Engineer: The target is the HicB-like antitoxin of toxin-antitoxin system domain-containing protein from the Patescibacteria group: MKRNVSLPVFIIKEQNYFVAYTPALDFAATGDSVESAKKSFSEAVNIFLDEIEEKGTLEEVLQEFGWQKINNTLKPPEVVSQTKETIKIPSFV

The starting nanobody, numbered sequentially like the target: QVQLQESGGGLVQAGGSLRLSCAASGSISSLNNMTWYRQAPGKQREWVATMFGDTPLGYASSVEGRFTLSRDNAKNTVYLQMNSLKPEDTAVYYCNLRDRRRDYWGQGTQVTVSS

Analyst: All structures and outcomes here are computational predictions about the interface, not measurements.

Engineer: The binder's Asn33, in CDR1, hydrogen-bonds to the backbone of target Ala28. Would an N33Y variant lose grip?

Analyst: Yes, its predicted grip loosens, and the starting design remains the baseline. No reliable pose emerges, so I can only guess that the hydroxyl-tipped ring fits poorly.

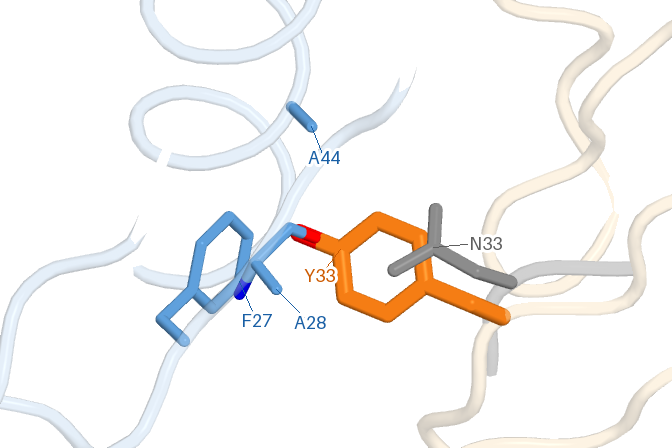
N33Y near target Phe27, Ala28 and Ala44, with the old side chain gray, the new orange and the target blue. Here and below, any dashes link polar atoms that lie close in one sampled model; the text follows the consensus of the predictions, so the two can differ.

Engineer: Binder Leu57 in CDR2 touches target Ser40 and Ala44, and Arg98 in CDR3 touches target Ala28. Is binding worse or better with L57I+R98K?

Analyst: Better, by prediction, so this becomes the baseline. Ile57 lies against the target helix at Ser40 and Glu43, while Lys98 grazes target Ala28 and Thr30. Binder Tyr37 gains a hydrogen bond to target Thr30, and binder Arg101 reaches target Tyr21. Branched isoleucine may suit that helix, but neither replacement is isolated.

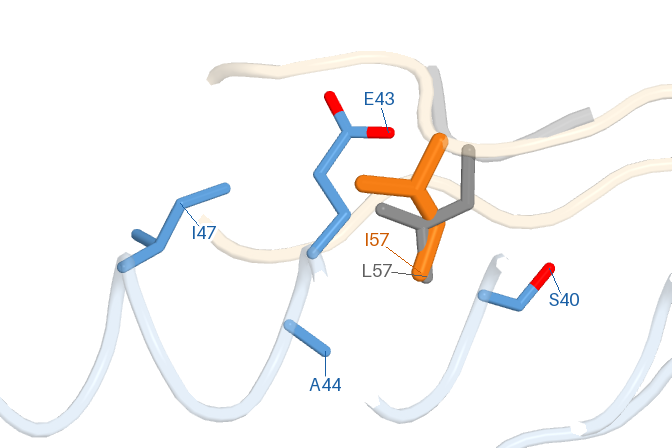
L57I beside target Ser40, Glu43, Ala44 and Ile47.

Engineer: Binder Leu31 in CDR1 rests on target Phe48 and Glu51, and Arg101 in CDR3 on target Tyr21. Tell me plainly whether L31I+R101V helps or harms.

Analyst: It harms predicted binding. Without a trustworthy pose, I can't tell whether leucine's shape or arginine's reach and charge matter more.

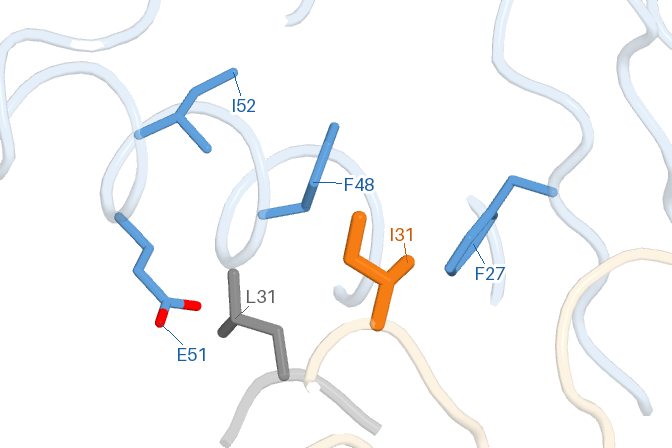
L31I near target Phe27, Phe48, Glu51 and Ile52.

Engineer: Binder Phe52 in CDR2 nestles among target Phe27, Ala44, Ile47 and Phe48, with Ile57 on target Ser40 and Glu43. Would F52M+I57K lose grip?

Analyst: Yes, the modelled grip loosens greatly, with no dependable pose. Losing a flat ring from that hydrophobic patch could be responsible, as could the added charge.

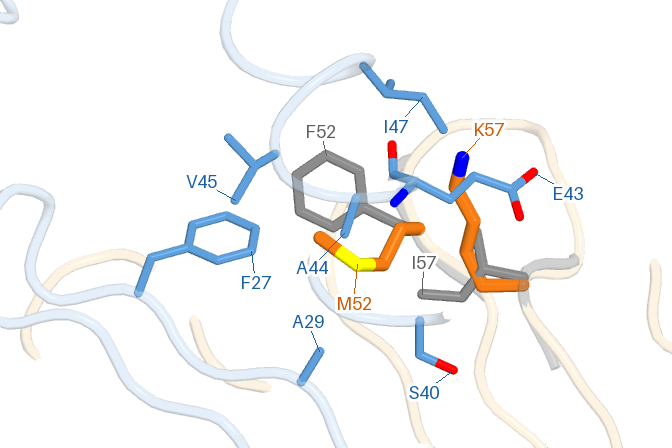
F52M+I57K laid onto the baseline's pose, near target Phe27, Ser40, Glu43, Ala44 and Ile47.

Engineer: Binder Ser30 in CDR1 brushes target Lys55, Asn33 bonds to target Ala28's backbone, and Gly58 in CDR2 brushes target Ser40. Is S30D+N33F+G58N worse or better?

Analyst: Better in the prediction, and all three carry forward. Asp30 forms a salt bridge with target Lys55, Phe33 settles against target Phe27, Ala29 and Ala44, and Asn58 hydrogen-bonds to target Ser36 and Ser40. Binder Ile57 and Ser61 gain hydrogen bonds, while Tyr37 and Arg45 each lose one. Every replacement plausibly matches its surroundings, including a ring without tyrosine's hydroxyl, but I can't divide the credit.

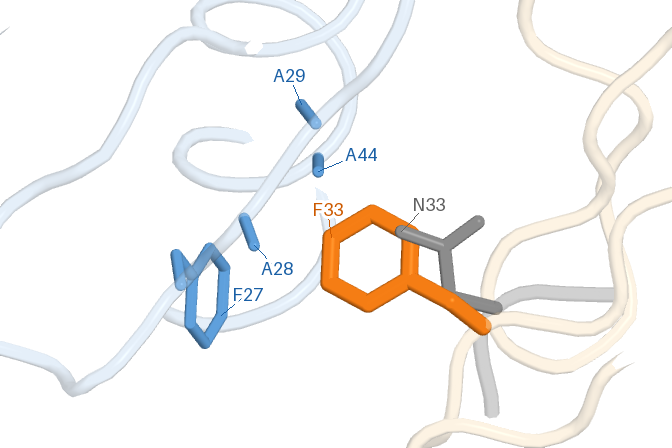
N33F among target Phe27, Ala28, Ala29 and Ala44.

Engineer: Binder Leu31 still touches target Phe48 and Glu51. Does L31R help or harm?

Analyst: It harms predicted binding badly. Arg31 keeps target Phe48 but loses Glu51 rather than pairing with its charge, and binder Ser61 loses a hydrogen bond to target Asp32. The site seems to prefer leucine's hydrophobic shape.

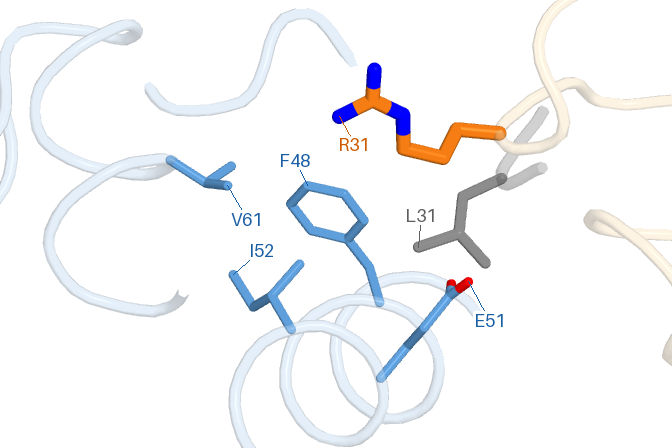
L31R near target Phe48, Glu51, Ile52 and Val61.

Engineer: Binder Thr55 in CDR2 touches target Ile47, Asn58 bonds to target Ser36 and Ser40, and Arg101 now forms a salt bridge with target Asp26. Would T55S+N58V+R101E lose grip?

Analyst: Yes, a great deal of predicted grip, and its placement is uncertain. Serine drops a methyl group, valine's side chain cannot hydrogen-bond, and glutamate could repel target Asp26. Any might contribute.

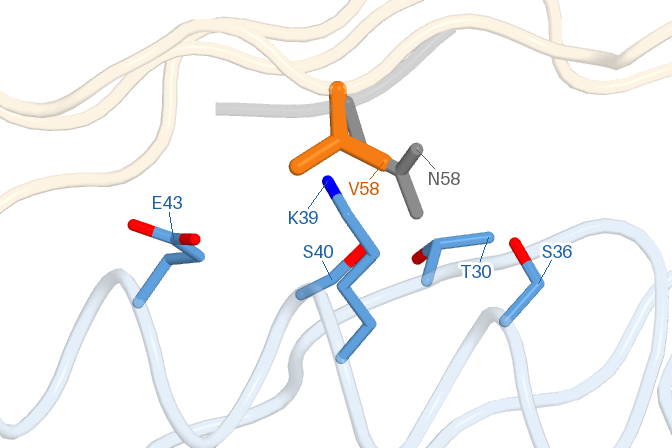
N58V laid onto the baseline's pose, near target Thr30, Ser36, Lys39 and Ser40.

Engineer: Binder Ile57 touches target Ser40 and Glu43 and bonds through its backbone to target Lys39. Asn58 and Arg101 hold those same partners. Is I57M+N58Y+R101F worse or better?

Analyst: Far worse, as computed, with no credible pose. Bulky rings probably cannot reproduce asparagine's bonds or arginine's salt bridge, though methionine may share the blame.

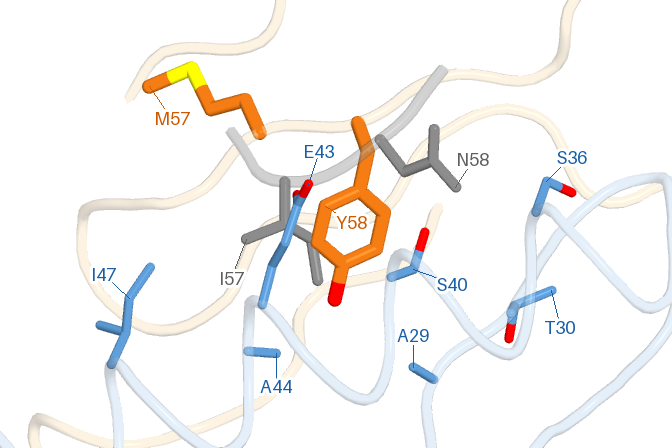
N58Y+I57M near target Ser36, Ser40, Glu43 and Ala44.

Engineer: With binder Phe52 in the target's hydrophobic patch and Ile57 on its helix, does F52L+I57L help or harm?

Analyst: It harms modelled binding. Leu52 keeps target Ala44 and Ile47 but loses Phe27 and Phe48. Leu57 touches only target Ala44, and binder Asn58 trades its bonds to target Ser36 for one to Thr30. Being hydrophobic appears insufficient without the matching shape.

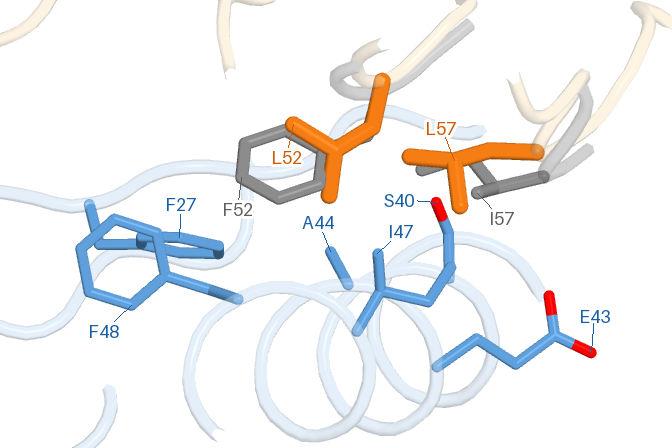
F52L+I57L near target Phe27, Ser40, Ala44, Ile47 and Phe48.

Engineer: Binder Asp30 pairs with target Lys55, Leu31 touches target Phe48 and Glu51, and Ile57 lies along the target helix. Would D30Y+L31R+I57Q lose grip?

Analyst: Yes, its expected grip falls sharply, with no reliable pose. L31R is already costly alone, so this says little about removing the salt bridge or adding glutamine.

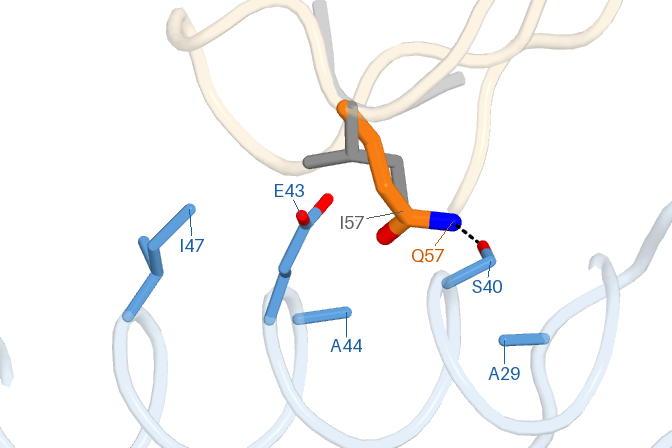
I57Q near target Ser40, Glu43, Ala44 and Ile47.

Engineer: Take binder Ile57 alone, on target Lys39, Ser40 and Glu43. Is I57N worse or better?

Analyst: Much worse, by prediction. There is no settled pose to inspect, but I infer that the helix needs nonpolar packing here, despite those polar neighbors.

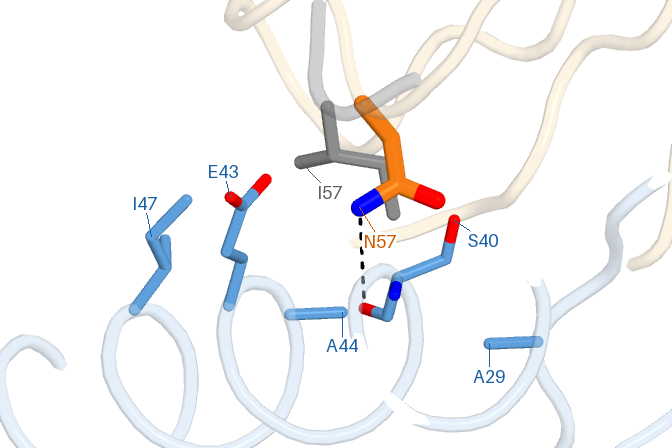
I57N near target Ser40, Glu43, Ala44 and Ile47.

Engineer: Binder Arg100 in CDR3 forms a salt bridge with target Glu64 and leans on target Phe65. Does R100G help or harm?

Analyst: It helps predicted binding and becomes the baseline. Gly100 only skims target Asp26, but the binder's framework recovers hydrogen bonds, from Tyr37 to target Thr30 and between the backbones of Arg45 and target Asn16. Shedding the side chain may let the whole binder seat better, outweighing the salt bridge.

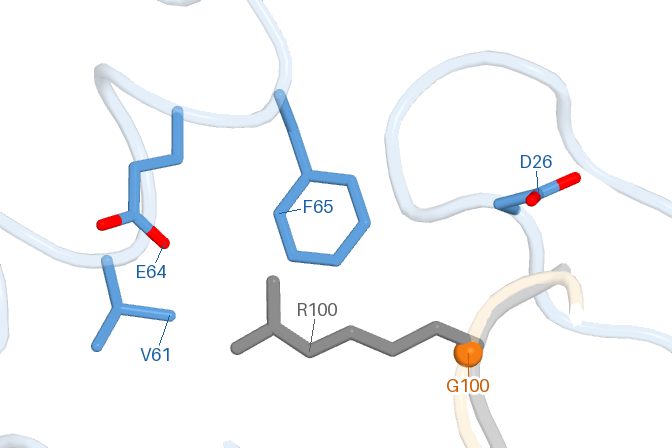
R100G near target Asp26, Val61, Glu64 and Phe65.

Engineer: Binder Phe33 and Phe52 both touch target Phe27 and Ala44, and Ile57 touches target Ser40 and Glu43. Would F33W+F52V+I57D lose grip?

Analyst: Yes, the computed loss is large, and no convincing pose appears. Tryptophan may crowd the patch, valine may underfill it, and aspartate may repel target Glu43. These effects can't be separated.

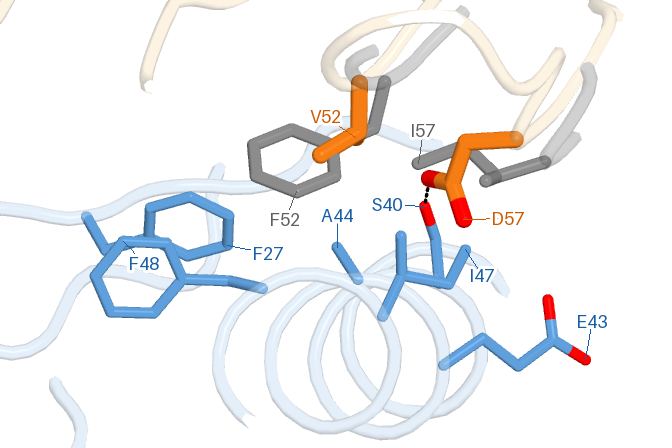
I57D+F52V near target Phe27, Glu43, Ala44, Ile47 and Phe48.

Engineer: Binder Gly100 makes only glancing contact with target Asp26. Is G100M worse or better?

Analyst: Worse, as modelled. Met100 reaches target Phe65, but the binder loses Asp30's salt bridge and hydrogen bonds from Tyr37 and Arg45. As with arginine, a long side chain here seems to cost contacts elsewhere.

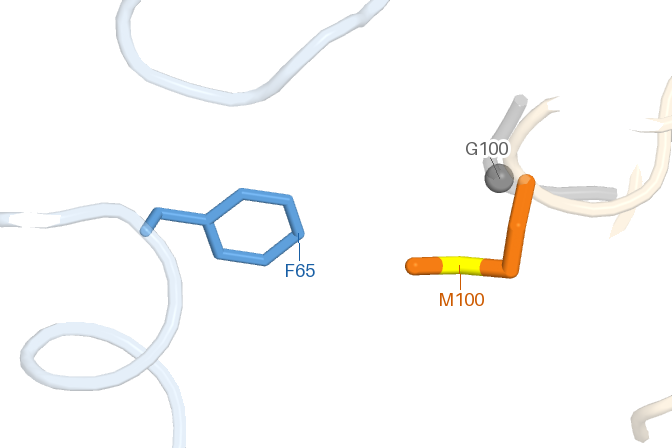
G100M beside target Phe65.

Engineer: Binder Phe33 sits against target Phe27, Ala29 and Ala44. Does F33L help or harm?

Analyst: It severely harms predicted binding. Leu33 retains only target Phe27, and binder Arg45 and Ile57 lose backbone hydrogen bonds. The ring probably spans a space between the target's strand and helix that leucine cannot fill.

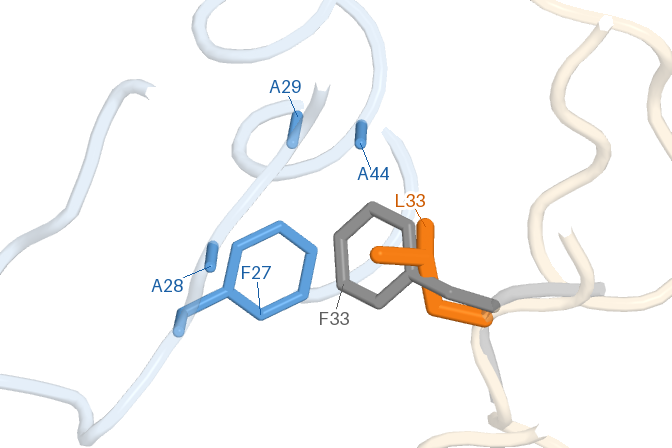
F33L near target Phe27, Ala28, Ala29 and Ala44.

Engineer: Binder Phe33 occupies that spot, Thr55 touches target Ile47, and Ile57 touches target Lys39, Ser40 and Glu43. Would F33L+T55V+I57L lose grip?

Analyst: Yes, its predicted grip loosens greatly. Leu33 again touches only target Phe27, Val55 keeps target Ile47, and Leu57 shifts to target Glu43 and Ala44. Binder Tyr37 and Arg45 lose hydrogen bonds. F33L could account for the drop, leaving valine's effect unclear.

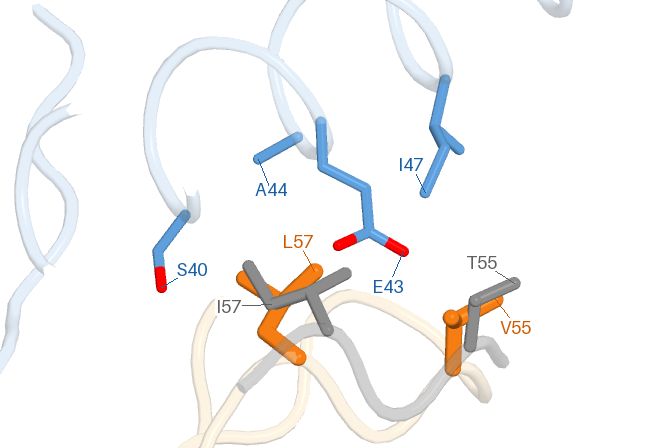
I57L+T55V near target Ser40, Glu43, Ala44 and Ile47.

Engineer: Which design comes out best?

Analyst: The one carrying S30D+N33F+L57I+G58N+R98K+R100G. Its predicted binding is far better than the start's, with moderate confidence in the interface. Its sequence is: QVQLQESGGGLVQAGGSLRLSCAASGSISDLNFMTWYRQAPGKQREWVATMFGDTPINYASSVEGRFTLSRDNAKNTVYLQMNSLKPEDTAVYYCNLKDGRRDYWGQGTQVTVSS

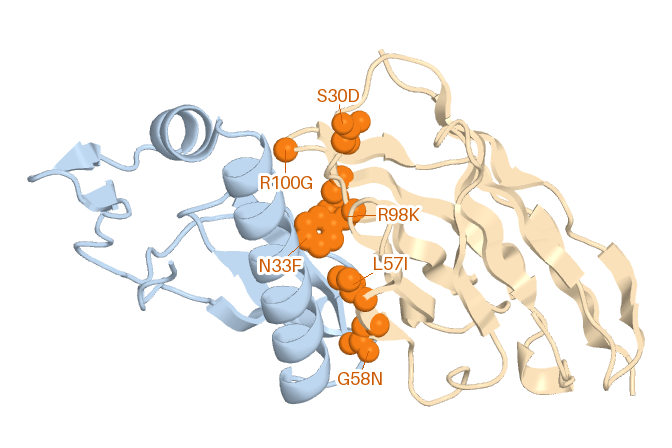
The final complex, with the target pale blue, the binder pale orange and side chains that differ from the start as orange spheres.

Engineer: What does this target want from a binder?

Analyst: The predictions favor binder Phe33, Phe52 and Leu31 covering the hydrophobic patch around target Phe27, Ala44 and Phe48, with Thr55 and branched, nonpolar Ile57 along the helix. Around that core, they favor binder Asp30 opposite target Lys55, Asn58 bonding to target Ser36 and Ser40, and Arg101 opposite target Asp26, though these are only varied in combinations. Glycine at binder position 100 appears to help framework Tyr37 and Arg45 make their bonds, while framework Trp47 and Ser61 meet the target around Asp32.

The clearest things to avoid in the binder are arginine at 31, leucine or tyrosine at 33, asparagine at 57 and long side chains at 100. Every variant replacing Phe52 also fares worse in the predictions, though never with that replacement alone.